# A nanobody against a Fic family protein from Eubacteriales

Starting nanobody: QVQLVESGGGLVQAGGSLRLSCAASGRPFILYFMGWFRQAPGKEREFVAVVLDINDFTDYAHSVKGRFTISRDNAKNTVYLQMNSLKPEDTAVYYCAVRDLLDLGGSWGYWGQGTQVTVSS

Target: MLTVLLNTVNEEVTFEYWCKFNEYIARNEALEWGKLRTGTVGISGTNYVPPVPEKEKTIEELKNILSSTSSSATDKALEAFTWGARGQFFWDGNKRTSLLLANKILVSSGAGIMTITDKYMEQFNSLLLEYYNTGESRELKQFLCDNAILGLTI

Predicted complex (target, then binder):
Amino acid sequence: MLTVLLNTVNEEVTFEYWCKFNEYIARNEALEWGKLRTGTVGISGTNYVPPVPEKEKTIEELKNILSSTSSSATDKALEAFTWGARGQFFWDGNKRTSLLLANKILVSSGAGIMTITDKYMEQFNSLLLEYYNTGESRELKQFLCDNAILGLTI
Amino acid sequence: QVQLVESGGGLVQAGGSLRLSCAASGRPFILYFMGWFRQAPGKEREFVAVVLDINDFTDYAHSVKGRFTISRDNAKNTVYLQMNSLKPEDTAVYYCAVRDLLDLGGSWGYWGQGTQVTVSS
């Protein structure tokens, strides 16, 4: 079953659904998977240390991203990706889990697909590192919006 | 691990039709393109057609647009290439491939063995 999570659930993304993304992505590749980490992680290339997540706060942050009435689906997807990537909520697979969350938002609204081709990886990694260091997501989001979203009509 | 097995190639006269199949097995992919490439003798491998795994998005090389149709059967983990109005220039080894879209910076990393299509005048 190659596409289970994106095709099999018509309901809104929930905290449990998001954790299930990580379970599928990181199963057997991390200390634990499919649940918030309980210890410290680092991020390669930066001295930034993301705080250990707290469940109630994380649930609220996810809800706030998804329920925004002033944001387009694209803006929500970019926010979800950058939030998940810097928050490092799981033991491993955080970028892929965040990318999957962003893509669920985009696909559900017919707004496109987010991915990075090899040609853009050097720029992406540089901007991601700056974002990790500073917490300022605007340049990374603009880059992703300009270069990483393939348009789709669903 | 991941295996892609093509079938349905053969010899056909110009103007005829063939249907290629590619069955996928092994590691599950969550968000991916599945597509067809071809390589004629003495030429570089070239893109033919692609389909996204989760909806009806497709794209085609200009040279085959309107003649070839890519489709998929998710229950069988199989993608198809319906090739109509075949021309001698379509003669090539046709390869099935997968690109994992969650692998940032990734390329077409999984390939089948290929199936020969020969179109005679």

The starting design sat across several target helices and a short strand. In CDR3, L101 and G105 made backbone hydrogen bonds to target T115 and I116, while L102 and L104 covered a hydrophobic patch around target L99. CDR1 reached target L2, L6 and L100, and CDR2 lay against target V107 and I113.

All structures and changes in binding were computed, not measured. Numbering runs sequentially along each chain rather than by an antibody scheme.

## The hydrophobic helical face

Step 1 tried I54W + L102Y. I54 had touched target V107, and L102 target L99 and L100. Put simply, the pair was predicted to make the binder stick less tightly. No reliable pose emerged, perhaps because aromatic rings crowded sites that had held smaller side chains.

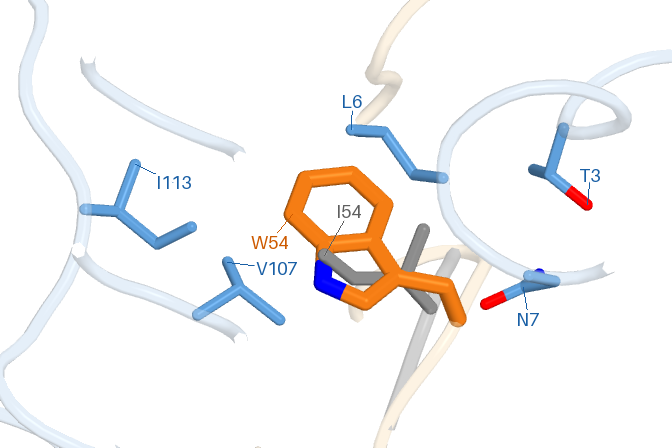
I54W laid onto the earlier pose near target L6, N7 and V107, with the old side chain gray, the new orange and target residues blue. Each close-up shows one of several predicted models, with close polar atoms joined by dashes; the discussion ignores those that don't recur across predictions.

Step 2 tried F29W + I54T + L104V. F29 had grazed target L2 and T3, I54 had met target V107, and L104 had contacted target L99, T115, I116, M121 and F124. Against the incumbent, still the starting design, the variant likely lost heavily on binding. Its placement was uncertain; reduced hydrophobic coverage at 54 or 104 was a plausible cause.

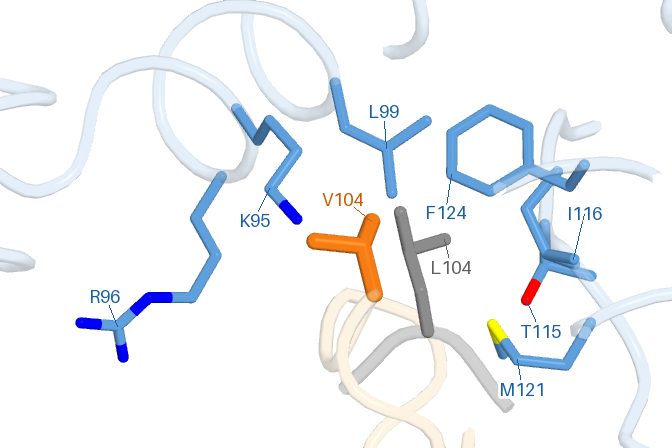
L104V beside target L99, I116, M121 and F124.

Step 3 tried L104I + S107T. L104 had occupied that same patch, while S107 had no steady partner. With both in place, predicted binding was stronger, and this became the incumbent. I104 rested on target I116 and F124, and T107 reached target D118. Isoleucine's different branching or threonine's added methyl could have improved the fit.

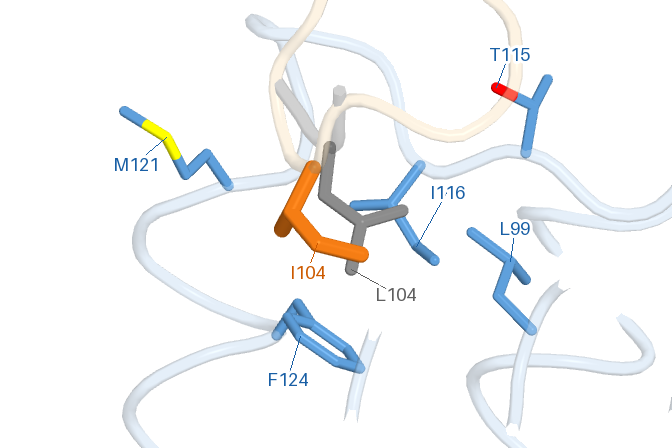
L104I beside target L99, I116 and F124.

Step 4 tried I30P + F57Y + I104S. I30 had touched target L2, Y24 and L100, F57 target L152, and I104 target I116 and F124. The modelled consequence for complex formation was a large loss. No dependable pose remained. Serine probably served the nonpolar patch poorly, and proline may have distorted CDR1.

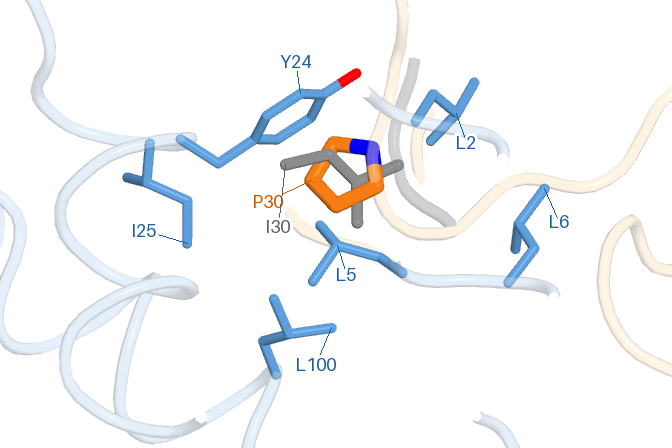
I30P near target L2, Y24 and L100.

## The target strand and its surroundings

Step 5 tried P28T + L101V. P28 had no steady contact in the incumbent; L101 had leaned on target T115 and bonded to it through the backbone. Carrying both, the binder was about unchanged in predicted binding, and neither was kept. T28 met target M1 and L2, F57 gained target I154, and V101 shifted to target I113. Its hydrogen bond survived, which may explain why valine was tolerated.

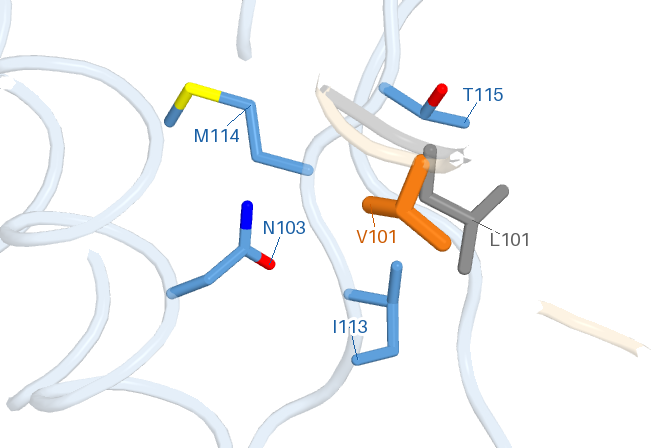
L101V beside target I113, M114 and T115.

Step 6 tried F33L + L101V + D103N. F33 had brushed target L150, L101 had held target T115, and D103 had grazed target I116. The computed call was essentially no difference, so the incumbent stayed. V101 behaved as before, L33 had no steady partner, and N103 still grazed target I116. Binder L31, N55 and F57 gained target L6, V107 and I113 respectively, without evident benefit.

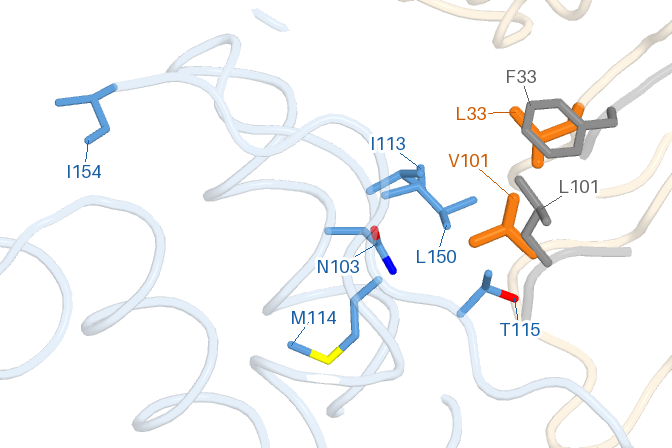
L101V and F33L near target I113, T115 and L150.

Step 7 tried L101S + I104L. L101 had engaged target T115, and I104 target I116 and F124. The pair was predicted to make the binder stick far less tightly. The complex had no trustworthy geometry. Since the starting design had accommodated L104, suspicion fell on serine, which offers little nonpolar surface to the strand.

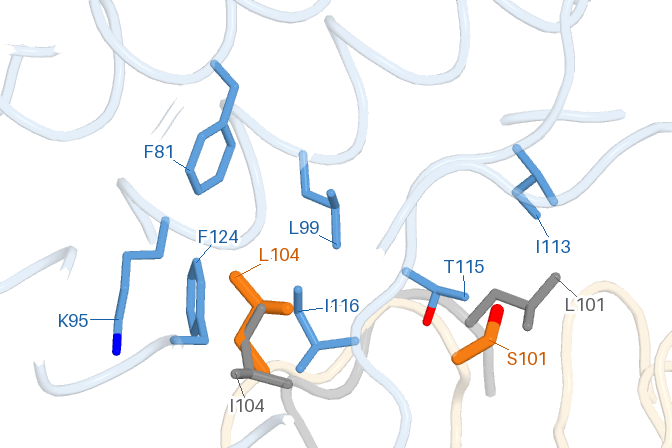
I104L and L101S near target I113, T115, I116 and F124.

Step 8 tried I30N + G105F. I30 had lain against target L2, Y24 and L100; G105 had paired backbones with target I116. Against the incumbent, the variant likely lost badly on binding. It could not be placed reliably. Asparagine may have cost hydrophobic contact, or phenylalanine may have obstructed the close backbone approach.

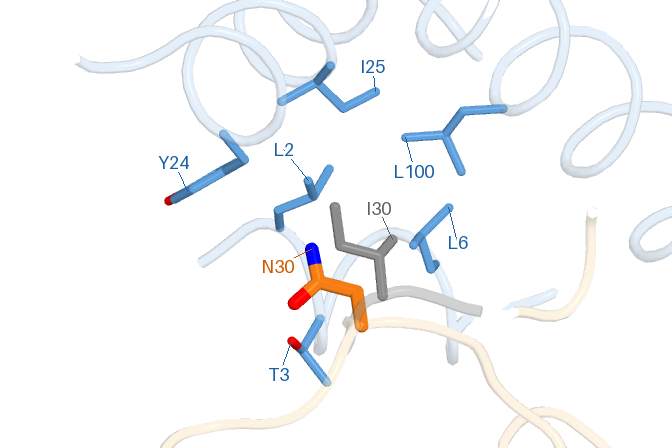
I30N laid onto the earlier pose near target L2, Y24 and L100.

Step 9 tried F29P + F33L + L101V. F29 had lacked a steady contact, F33 had skimmed target L150, and L101 had held target T115. With these in place, modelled binding was stronger, and all three were carried forward. P29 and L33 added no contacts; V101 met target I113 and kept its hydrogen bond. Elsewhere, R99 bonded to the backbone of target I116, F57 gained target L150, and I104 gained target L99. Given the tie in step 6, proline may have helped by stiffening CDR1, although that comparison also differed at 103.

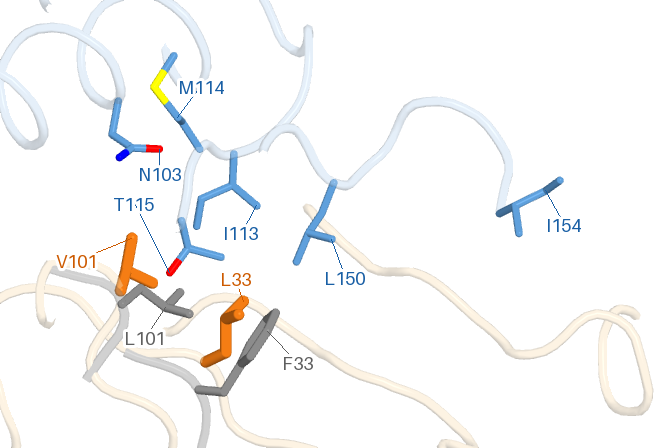
L101V and F33L beside target I113, T115 and L150.

Step 10 tried P28T + V101L + I104L. P28 had no steady partner, V101 had engaged target I113 and T115, and I104 target K95, L99, I116 and F124. Carrying these, the binder was impaired in predicted binding. T28 remained unengaged and both leucines still made contact. Although L31 gained target L100 and L52 gained target V107, F57 lost target L150, and R99 lost its hydrogen bonds to target T115 and I116. The leucines may have nudged CDR3 out of alignment.

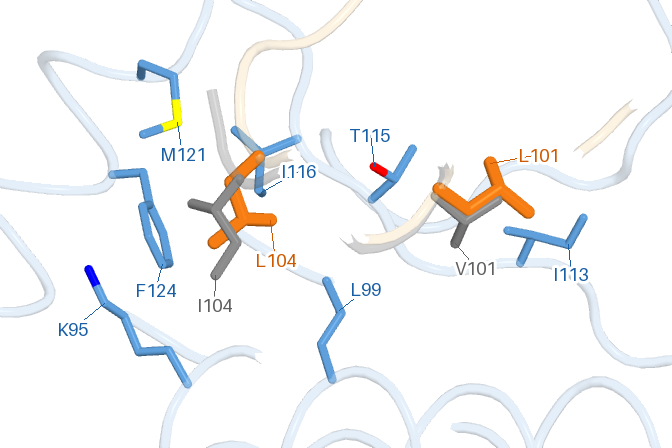
I104L and V101L near target L99, I113, T115 and F124.

Step 11 tried L33E + I104V + G105A. L33 had brushed target L150, I104 had covered the patch around target F124, and G105 had bonded to target I116. The computed call was far worse, with no convincing pose. An added charge, a shorter anchor or the loss of glycine's flexibility could each have contributed.

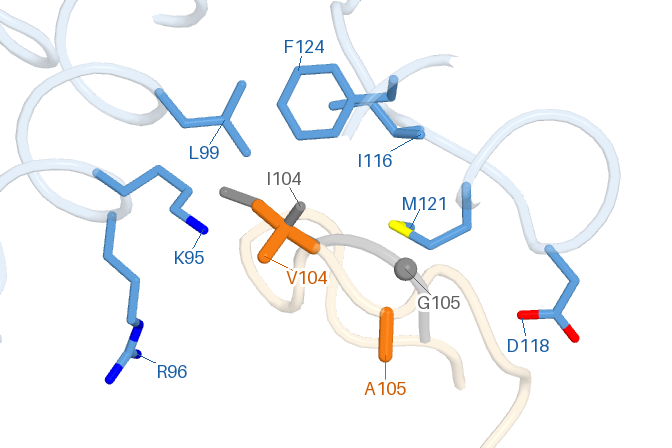
I104V and G105A beside target L99, I116 and F124.

Step 12 tried R99D + V101Y. R99 had hydrogen-bonded to target T115 and I116 and touched target T117; V101 had engaged target I113 and T115. Put simply, the binder was expected to stick much less tightly. Its position was unresolved. Aspartate lacks arginine's reach and side-chain hydrogen-bond donors, which probably mattered, and tyrosine may have crowded the strand.

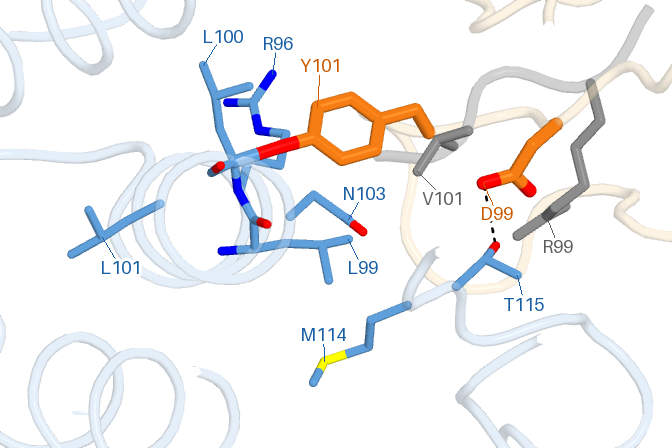
V101Y and R99D near target N103, M114 and T115.

## CDR2 and neighbouring contacts

Step 13 tried L33W + I54G + D100G. L33 and D100 had only skimmed target L150 and T115 respectively, while I54 had rested on target V107. Against the incumbent, the set likely lost on binding by a wide margin. No clear arrangement emerged. The glycines may have removed packing and loosened the loops, or tryptophan may have been too bulky.

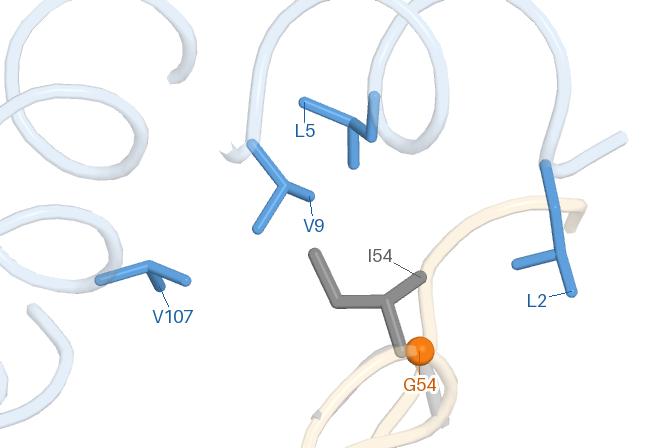
I54G laid onto the earlier pose near target L5, V9 and V107.

Step 14 tried D53I + L102Y + T107A. D53 had no steady contact, L102 had covered target L99 and L100, and T107 had met target D118. With these in place, predicted binding was far weaker, and the pose was uncertain. As in step 1, tyrosine may have fitted poorly against the helix, though it was never tested alone.

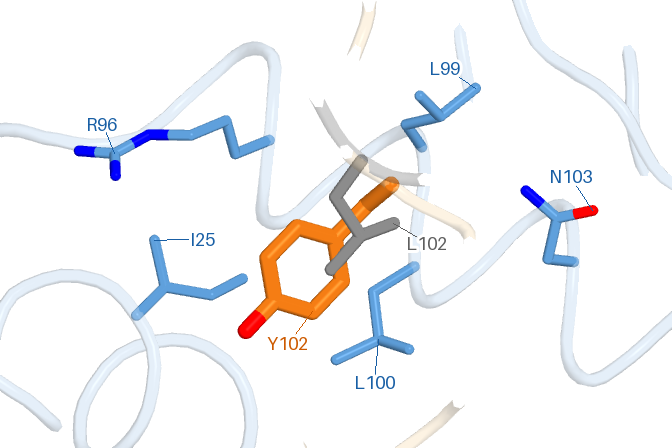
L102Y beside target R96, L99 and L100.

Step 15 tried L33K + L52F + L102I. L33 had grazed target L150, L52 had touched target I113, and L102 target L99 and L100. For complex formation, the predicted result was a large loss. Without a reliable pose, charge at 33, bulk at 52 and altered branching at 102 all remained possible causes.

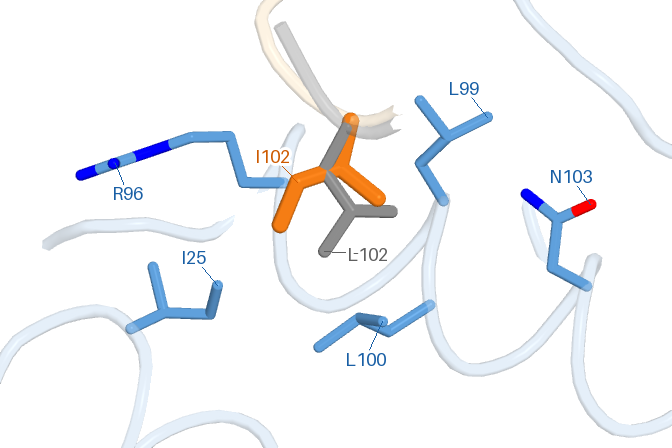
L102I beside target L99, L100 and N103.

Step 16 tried M34I + D53N + D56P, at positions with no steady target contact. Carrying these, the binder was improved in predicted binding and became the incumbent. The new residues also stayed out of contact, but neighbouring N55 gained a hydrogen bond to the backbone of target V107. The benefit was probably indirect, perhaps through a reshaped or less negatively charged CDR2.

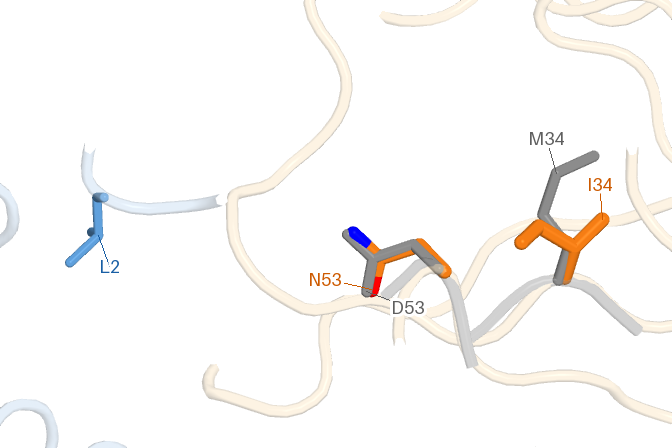
D53N and M34I with target L2.

## The whole interface

The best design carried F29P + F33L + M34I + D53N + D56P + L101V + L104I + S107T. Its predicted binding was far better than the start's, with moderate confidence in the modelled interface.

Final sequence: QVQLVESGGGLVQAGGSLRLSCAASGRPPILYLIGWFRQAPGKEREFVAVVLNINPFTDYAHSVKGRFTISRDNAKNTVYLQMNSLKPEDTAVYYCAVRDVLDIGGTWGYWGQGTQVTVSS

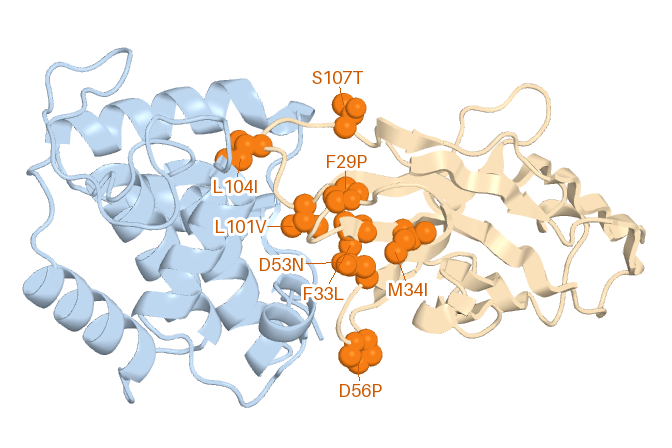
The final complex, with the target pale blue, the binder pale orange and side chains differing from the start as orange spheres.

The predictions favored a CDR3 hydrogen-bonded along target T115 to D118, using arginine at 99 and the backbones of V101, G105 and G106, with T107 against target D118. They favored aliphatic anchors alongside: leucine at 102 on target L99 and L100, and isoleucine at 104 among target L99, I116, M121 and F124. Hydrophobic I30, L52, I54 and F57 covered target L2, V107, I113 and L150, while polar N55 supplied a hydrogen bond. Prolines at the noncontacting positions 29 and 56 accompanied gains.

The predictions disfavored variants with small or polar replacements at 30, 54 and 104, serine at 101, tyrosine at 101 or 102, charge at 33, or loss of R99 or G105. Because every step combined substitutions, these preferences for individual positions remained inferences.